# Nanobody edits against a DUF5678 domain-containing protein

Target, a DUF5678 domain-containing protein from Cyanophyceae: MNLSSIDGIDIDRITYLQQQEALFEQAKPNLLEQYLGEFVAFENAVLDHDRDERKLAERIYKKYGDRDILIKQVLLRNPKFFVHI

Starting nanobody, numbered sequentially along the chain: QVQLQESGGGLVEAGGSLRLSCLGSGLASFFRSVGWFRQAPGKEREFVASIRLLSGSTNYADSVKGRFTISRDNAKNTVYLQMSSLKPEDTAVYYCAGLTFSYNPVWGQGTQVTVSS

The predicted pose of the binder on its target:
């Protein structure tokens, strides 16, 4: 998916998070060993993790504020994209 | 899967006001941000406004600054767009869109806003 097509939210932040997603994918074999099924907050490395995405997102906001921090679920394969039209 | 449903569109005279709502089960839990976009006939879809659901930080297109206000009620899983001082050029289908923390977009079906002169 090309996130720039929904760029009204913040294109510079989307670009940064795409870069962090690439780093997450490079780290994924190690993350699978430790965090399979969990969500991780990721900025160059794992900052925090939780099985509950909302709880993780709330902790990340409390600690880091509005900073653009990728939150991804650690799965054996990337989930398929689902779009409601 | 989370679905977004817009409401509040309709016909209004120039200078009038409307409030659009975007409701989704779990909206406040699943989305990092929610935005409004609009598409007039024969034009490309354009950004209108967005809000970050945890912080409340907002962003607006220049064409609507000072006239439109985006807000949230996380307890009701609802985001609002208060439109004031409406102009005929605001006529469009308005779409709500959510962006998850995993950067997956979810779009609503759209609601028609028609501003008559």
């Amino acid at each position: 998916m090309n996130l720039s097509s929904i760029d009204g939210i913040d294109i510079d932040r989307i670009t940064y998070l795409q870069q962090q997603e690439a780093l997450f994918e490079q780290a994924k074999p190690n993350l699978l060993e430790q965090y399979l099924g969990e969500f991780v907050a990721f900025e160059n490395a794992v900052l925090d993790h939780d099985r509950d995405e909302r709880k993780l997102a709330e902790r990340i906001y409390k600690k880091y504020g509005d900073r653009d921090i990728l939150i991804k679920q650690v799965l054996l394969r990337n989930p398929k994209f689902f779009v409601h039209i | 899967q989370v679905q977004l449903q817009e409401s509040g569109g309709g016909l209004v005279e120039a200078g009038g006001s409307l409030r659009l709502s975007c409701l989704g089960s779990g909206l406040a839990s699943f989305f990092r941000s929610v935005g409004w976009f609009r598409q007039a006939p024969g034009k490309e879809r354009e950004f209108v406004a967005s809000i970050r659901l945890l912080s409340g930080s907002t962003n607006y297109a220049d064409s609507v600054k000072g006239r439109f206000t985006i807000s949230r009620d996380n307890a009701k899983n609802t985001v609002y767009l208060q439109m004031s001082s409406l102009k005929p050029e605001d006529t469009a289908v308005y779409y709500c869109a959510g962006l998850t923390f995993s950067y997956n977009p979810v779009w609503g079906q759209g609601t028609q806003v028609t501003v008559s002169s």

All structures and binding outcomes described here were computed, not measured.

## CDR2 and CDR3 against the target's helices and loops

Round 1 made L54S in CDR2 and N104S in CDR3, and the predicted hold on the target was looser. The binder's Leu54 had rested against Ala57 and Tyr61 on a target helix, while its Asn104 had no consistent partner. The variant could not be placed reliably, plausibly because serine was too small and polar to cover that surface. The starting design remained the parent sequence.

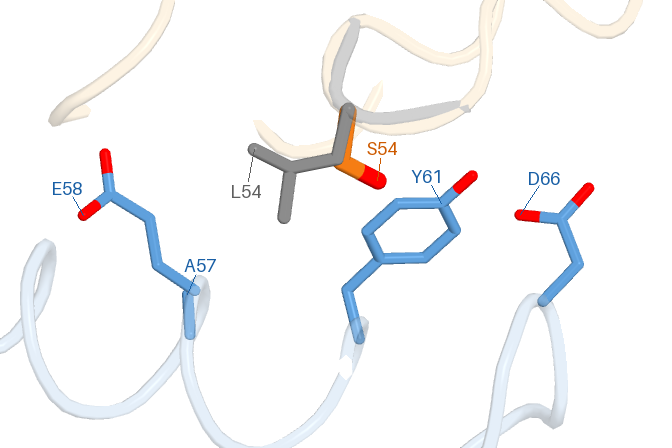
L54S overlaid on the parent's pose, with the old side chain in gray, the new one in orange, and target Ala57, Glu58, Tyr61 and Asp66 in blue. Here and below, any dashes link polar atoms that lie close in one sampled model; the discussion ignores those that don't recur across predictions.

In round 2, Y103F and P105R, both in CDR3, greatly raised predicted affinity. The binder's Tyr103 had lain against target Leu3, Leu17 and Leu70; phenylalanine, lacking the hydroxyl, met Leu17, Asp68 and Leu70. The binder's Pro105 had touched target Met1 and Ile6, whereas arginine hydrogen-bonded to the backbone of Asp7.

The whole nanobody shifted, bringing its framework Phe37 and Phe47 against target Asp7 and its Arg52 against Asp66, while its Ser102 lost a hydrogen bond to the backbone of target Ile71. A less polar ring among leucines and a positive charge near an acidic loop could both have helped. This variant became the parent sequence.

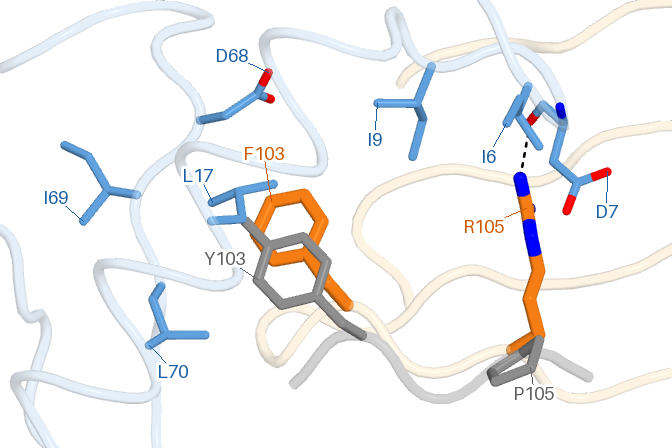
Y103F and P105R with target Ile6, Asp7, Ile9, Leu17, Asp68, Ile69 and Leu70.

The round 3 variant, L54D with F101M, was predicted to associate much less readily than the parent sequence and was dropped. The binder's Leu54 had covered target Ala57, Glu58 and Tyr61, and its Phe101 in CDR3 had packed against Ala57 and Ile71. No dependable pose emerged. Aspartate may have been repelled by Glu58, and flexible methionine may have substituted poorly for a flat ring.

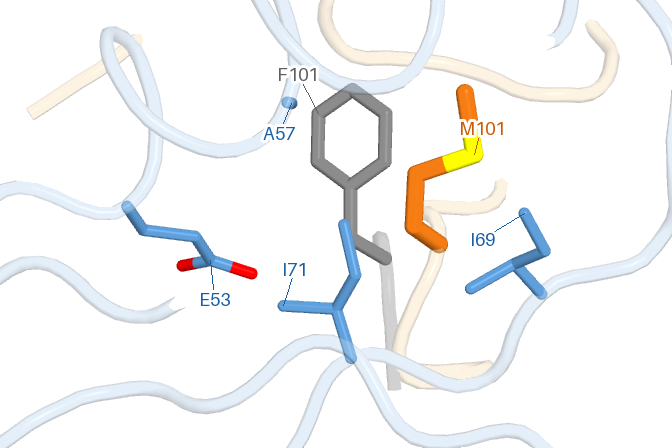
F101M with target Glu53, Ala57, Ile69 and Ile71.

Round 4 paired R32N in CDR1 with S102I in CDR3; the modelled hold was far looser, and neither edit was kept. The binder's Arg32 had formed a salt bridge with target Asp68, and its Ser102 had only grazed Leu70, Ile71 and Lys72. The new contacts were uncertain, but asparagine lacked the charge for that bridge, and isoleucine may have crowded the target's strand.

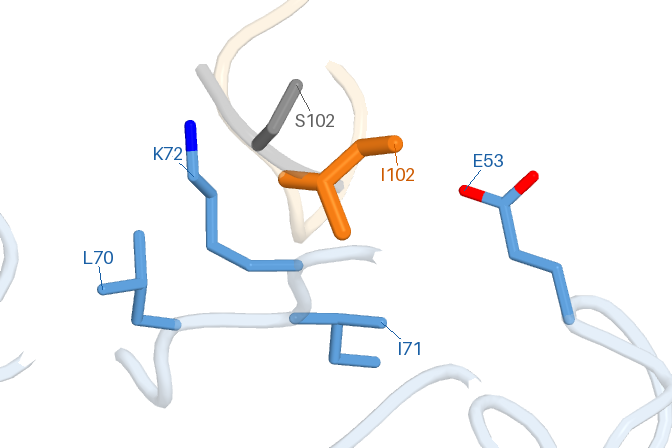
S102I with target Glu53, Leu70, Ile71 and Lys72.

## Around the target's Asp66 loop and Ile71 strand

Per the model, round 5's CDR2 edits, S57D and N59R, probably lowered affinity sharply. The binder's Ser57 had hydrogen-bonded to target Asp66, and its Asn59 had brushed Gly8. Putting one carboxylate beside another may explain why the variant found no credible placement, though the longer arginine could also have contributed. The parent sequence stood.

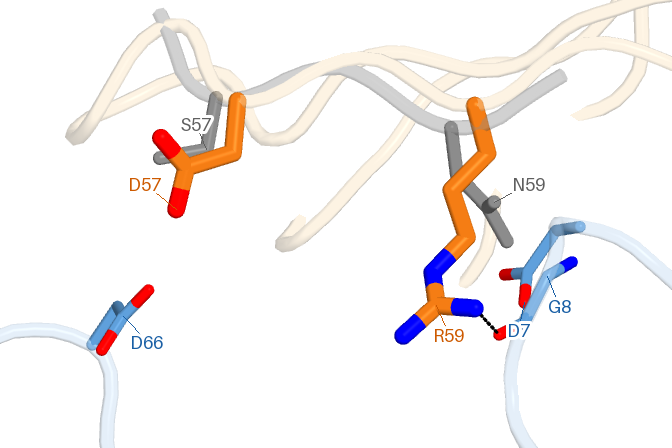
S57D and N59R with target Asp7, Gly8 and Asp66.

With S29L in CDR1 and F101L, the round 6 variant was expected to associate far less readily and was set aside. The binder's Ser29 had only skimmed target Arg54, whereas its Phe101 had both packed against Ala57 and Ile71 and shared a backbone hydrogen bond with Ile71. The variant's pose was unresolved. Leucine at 101 preserved hydrophobicity, so the ring's size or shape may have mattered.

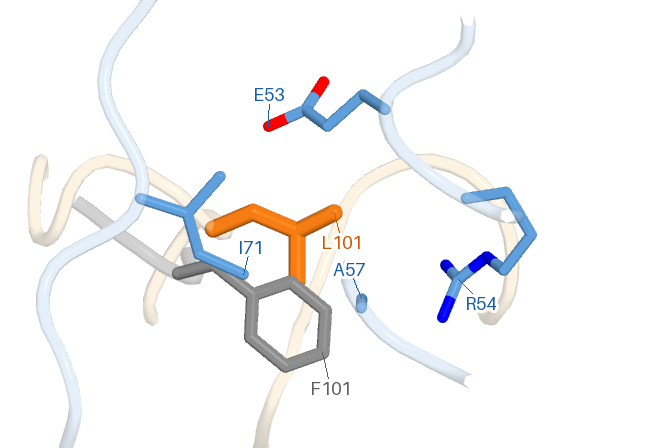
F101L with target Glu53, Arg54, Ala57 and Ile71.

Round 7 tried L54V and S102T, which left the predicted hold much looser. Both edits were chemically modest, yet no trustworthy pose remained and both were discarded. Valine may have fallen short of the target helix that the binder's Leu54 had reached. Threonine added a branch where the binder's Ser102 had lightly met the Ile71 strand, possibly straining the local backbone.

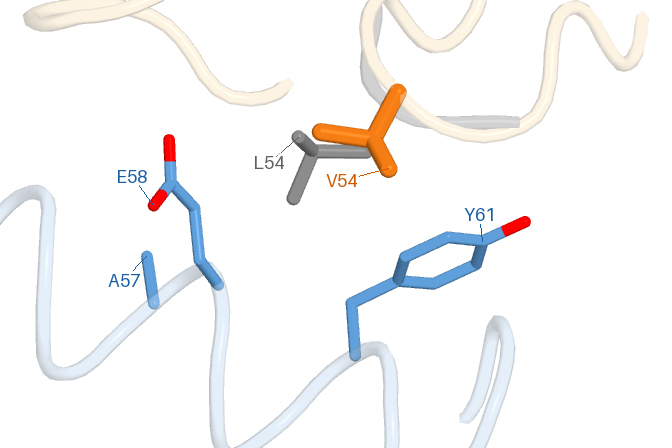
L54V overlaid on the parent's pose, with target Ala57, Glu58 and Tyr61.

In round 8, S57Y and the CDR3 edit L99F cut modelled affinity steeply and were not retained. The binder's Ser57 had offered target Asp66 a hydroxyl close to the backbone, and its Leu99 had just reached Ile9. The variant could not be positioned with confidence. Tyrosine would have held its hydroxyl much farther out, and either new ring may have been too bulky.

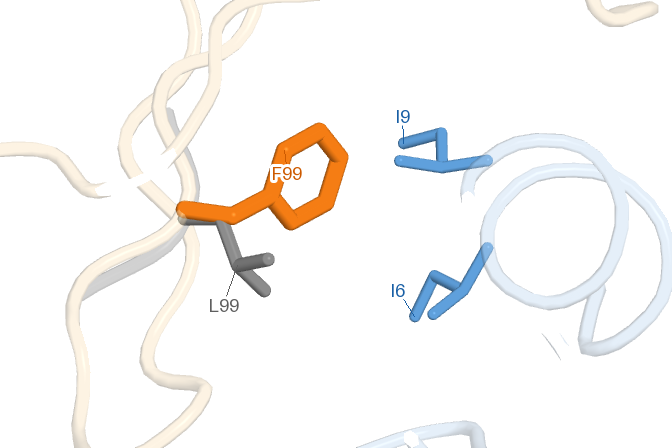
L99F with target Ile6 and Ile9.

Round 9's variant, S29I with R52I, was predicted to associate much less readily, leaving the parent sequence in place. The binder's Ser29 had been peripheral, but its Arg52 in CDR2 had formed salt bridges with target Asp66 and Asp68 and hydrogen-bonded to the Asp66 backbone. Isoleucine's side chain could do neither, the likeliest reason that no convincing pose appeared.

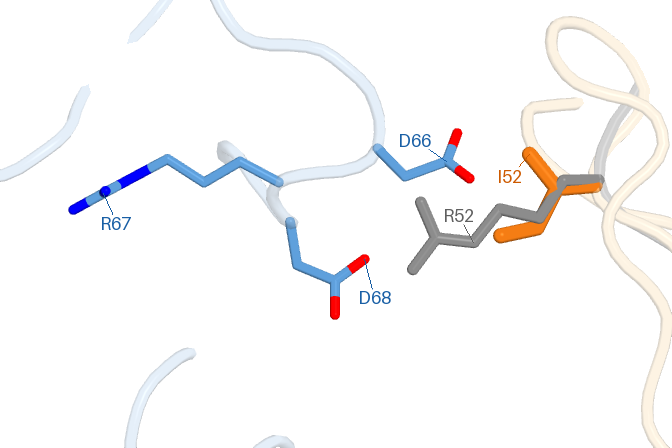
R52I overlaid on the parent's pose, with target Asp66, Arg67 and Asp68.

Round 10 combined F30H in CDR1 with F101Y, and the computed hold was neither appreciably tighter nor looser. The binder's Phe30 had lacked a regular partner; histidine made glancing contact with target Glu53. The binder's Tyr101 reproduced phenylalanine's packing on target Ala57 and Ile71 and its backbone hydrogen bond, suggesting that either ring suited this site. The parent sequence was unchanged.

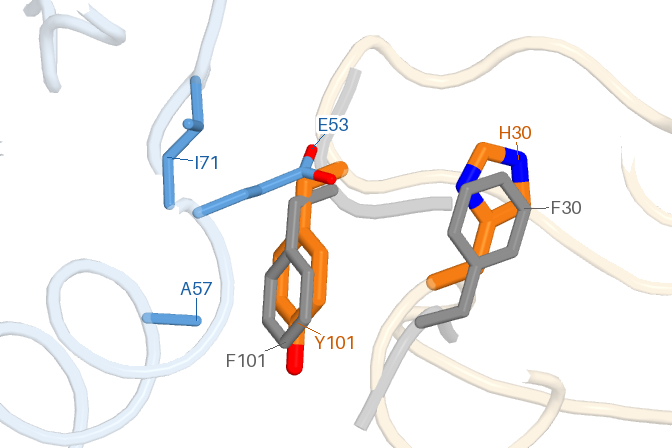
F30H and F101Y with target Glu53, Ala57 and Ile71.

According to the model, S29N and S102Y in round 11 probably reduced affinity by a wide margin, and both were dropped. The binder's two serines had made only light contact, Ser29 with target Arg54 and Ser102 with Leu70, Ile71 and Lys72. Those contacts did not explain the lack of a reliable pose, although tyrosine may not have fitted beside the strand.

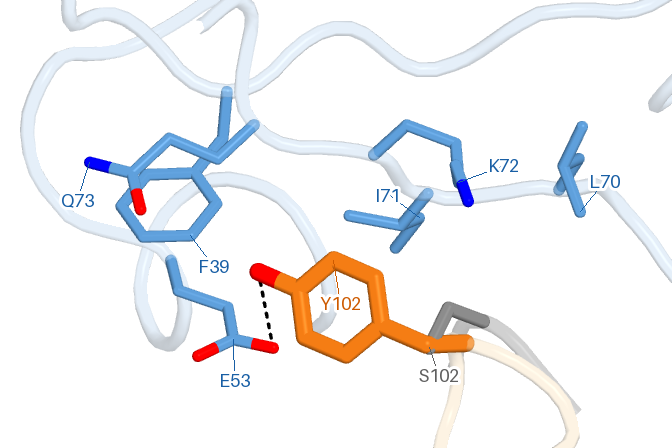
S102Y with target Phe39, Glu53, Leu70, Ile71, Lys72 and Gln73.

The round 12 variant, carrying S57D and S102R, was expected to associate far less readily and was not adopted. Its placement was uncertain. Aspartate again replaced the binder's hydrogen-bond donor to target Asp66, while arginine put a long, positive side chain where serine had sat near target Lys72. Like charges could have met at either site.

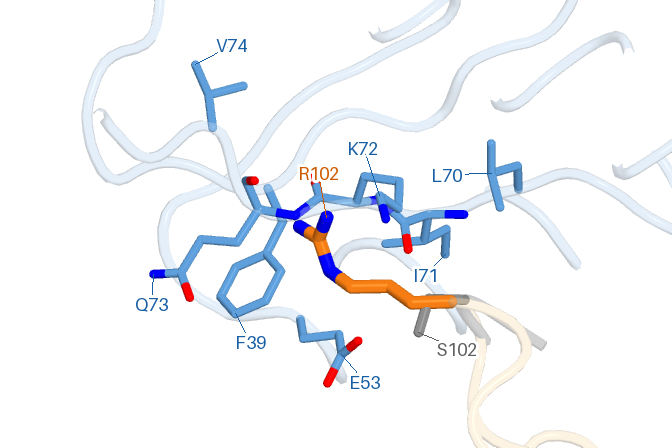
S102R overlaid on the parent's pose, with target Phe39, Glu53 and Leu70 through Val74.

## The target's Asp7 loop and the surfaces around Leu70 and Tyr61

Round 13 introduced R32I and R105I, giving a far looser predicted hold. The binder's Arg32 had paired with target Asp68, and its Arg105 had hydrogen-bonded to the Asp7 backbone. Without them, the variant had no well-defined pose and was discarded. Removing positive charge opposite acidic loops was a plausible cause, though the two edits could not be separated.

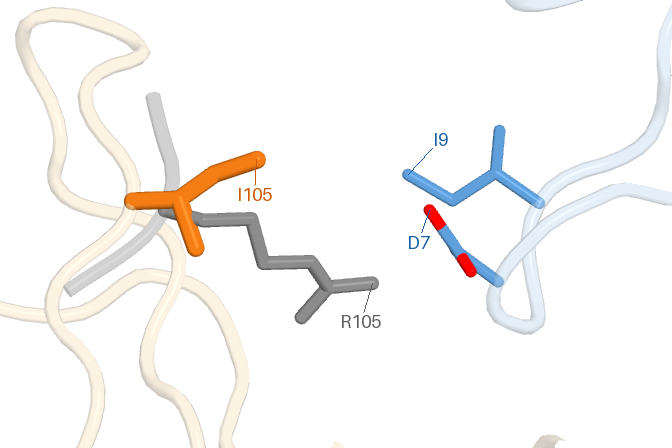
R105I overlaid on the parent's pose, with target Asp7 and Ile9.

In round 14, S55V in CDR2 and the reversion F103Y markedly lowered predicted affinity, so the parent sequence stayed. The binder's Ser55 had lain against target Tyr61 and hydrogen-bonded to Asp66, a bond valine's side chain could not make. Tyrosine restored a hydroxyl where the binder's Phe103 had met target Leu17, Asp68 and Leu70. No reliable pose resulted, but the starting design had accommodated Tyr103, so the reversion may not have been the whole cause.

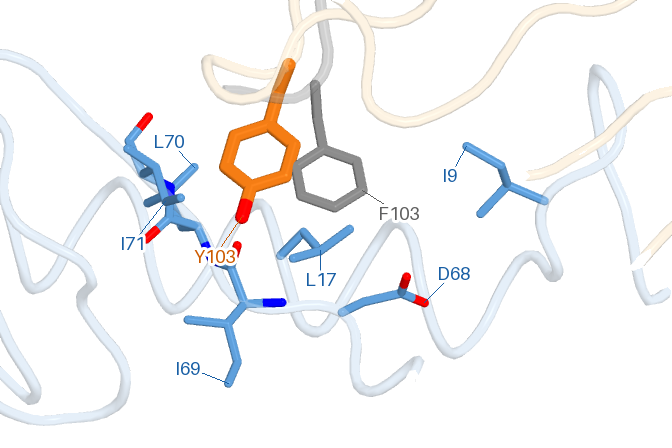
F103Y overlaid on the parent's pose, with target Ile9, Leu17 and Asp68 through Ile71.

With S55Y and F103S, the round 15 variant was computed to associate much less readily and was abandoned. The model could not settle on an arrangement. Tyrosine may have overfilled the space the binder's Ser55 had occupied by target Tyr61 and Asp66, while serine at 103 probably left Leu17 and Leu70 without their hydrophobic partner.

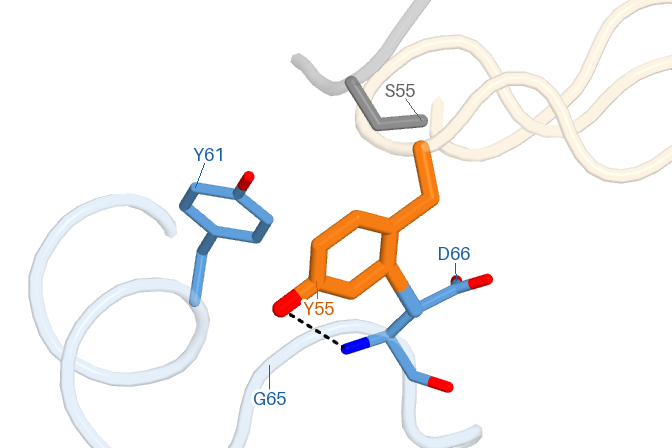
S55Y with target Tyr61, Gly65 and Asp66.

Round 16 enlarged adjacent CDR3 residues through S102F and F103W. The predicted hold was far looser, and neither edit went forward. With no dependable pose, crowding could only be inferred: phenylalanine replaced the binder's small serine beside the target's strand, and tryptophan needed more room than phenylalanine near target Leu17 and Leu70.

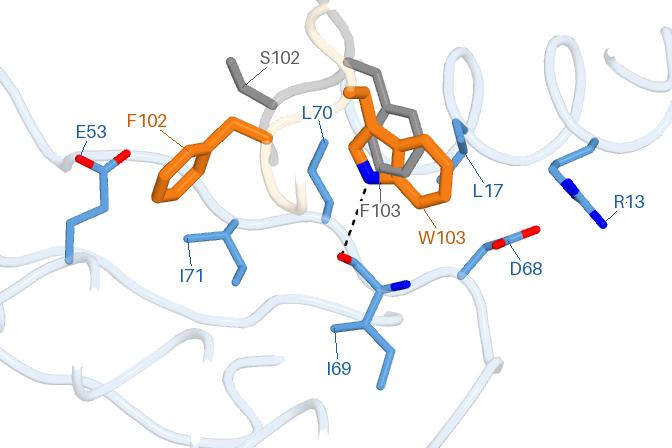
S102F and F103W with target Arg13, Leu17, Glu53 and Asp68 through Ile71.

## CDR1 near the target's Glu53 and CDR2 near its Asp7

Per the model, round 17's CDR1 edits, A28T and F30H, probably boosted affinity. Neither alanine nor threonine at binder position 28 held a lasting contact, but His30 hydrogen-bonded to target Glu53, which phenylalanine's ring could not do. Elsewhere, the binder's Ser50 gained a hydrogen bond to target Asp7, and its Phe47 lost contact with Gly8.

Histidine's polar ring suited a glutamate, but F30H had brought no clear gain alongside F101Y in round 10, so it could not take sole credit. Both edits entered the parent sequence.

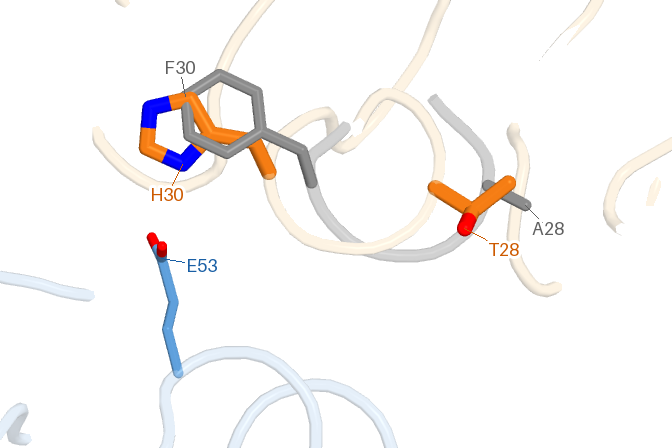
A28T and F30H with target Glu53.

The round 18 variant, S50F in CDR2 with S102M, was predicted to associate far less readily than this updated parent sequence and was not kept. The binder's Ser50 had nestled against target Asp7 and hydrogen-bonded to it; phenylalanine offered bulk and no hydroxyl. Methionine lengthened binder position 102 beside the target's strand. Either could account for the absence of a credible pose.

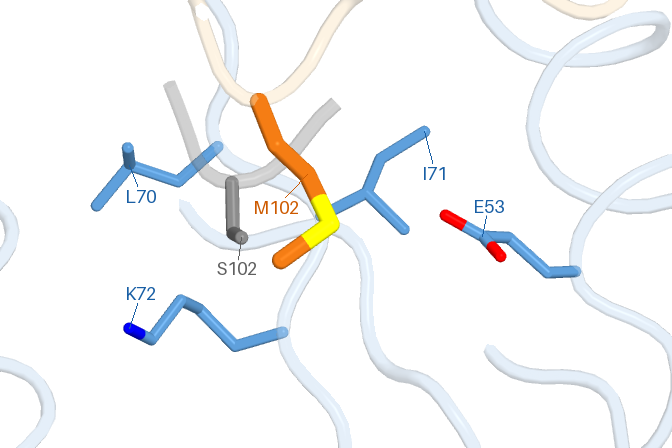
S102M with target Glu53, Leu70, Ile71 and Lys72.

Round 19 made S50Y and F103N, and the modelled hold was much looser. The binder's Tyr50 made no persistent contact, forfeiting serine's bond to target Asp7. Where its Phe103 had spanned target Ile9, Leu17, Asp68 and Leu70, asparagine retained only Leu17. The nanobody moved, its Arg32 gaining a hydrogen bond to the target's Ile69 backbone and its Arg52 losing the salt bridge to Asp66. The new bond apparently did not offset these losses, and the edits were dropped.

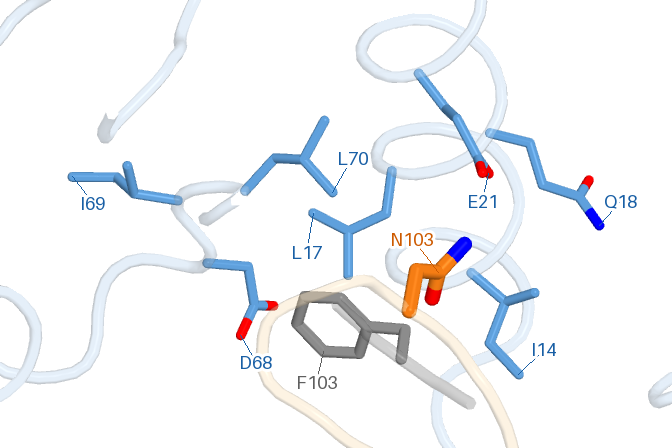
F103N with target Ile14, Leu17, Gln18, Glu21, Asp68, Ile69 and Leu70.

## The interface as a whole

The best design came from round 17 and carried A28T, F30H, Y103F and P105R. It was predicted to bind far better than the starting nanobody, with moderate confidence in its interface.

Its sequence: QVQLQESGGGLVEAGGSLRLSCLGSGLTSHFRSVGWFRQAPGKEREFVASIRLLSGSTNYADSVKGRFTISRDNAKNTVYLQMSSLKPEDTAVYYCAGLTFSFNRVWGQGTQVTVSS

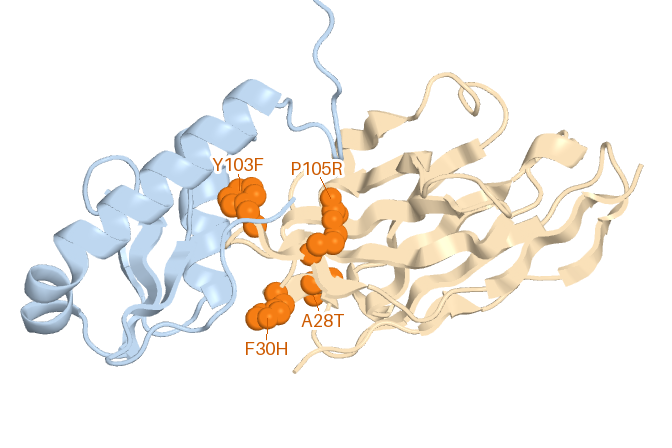
The whole complex, with the target in pale blue, the binder in pale orange, and side chains that differ from the start as orange spheres.

Because edits always came in pairs, preferences at single positions remained inferences. The predictions favored positive charge and hydrogen-bond donors opposite the target's acidic residues. In the best design, the binder's Arg32 and Arg52 formed salt bridges with target Asp68, Arg52 also with Asp66, and Arg105 with Asp7. Small serines at binder positions 50, 55 and 57 bonded to target Asp7 or Asp66, and histidine at 30 reached Glu53.

On the nonpolar surfaces, the predictions favored binder Leu54 against the target's Ala57 and Tyr61, phenylalanine or tyrosine at 101 against Ala57 and Ile71, and phenylalanine at 103 against Ile9, Leu17 and Leu70. They disfavored variants that removed the interface arginines, put aspartate at binder position 54 or 57, shrank the side chain at 54 or 103, or enlarged the serines at 29, 50, 55, 57 or 102. Above all, light contact did not imply spare room: the predictions consistently favored keeping the binder's small Ser102 beside the target's strand.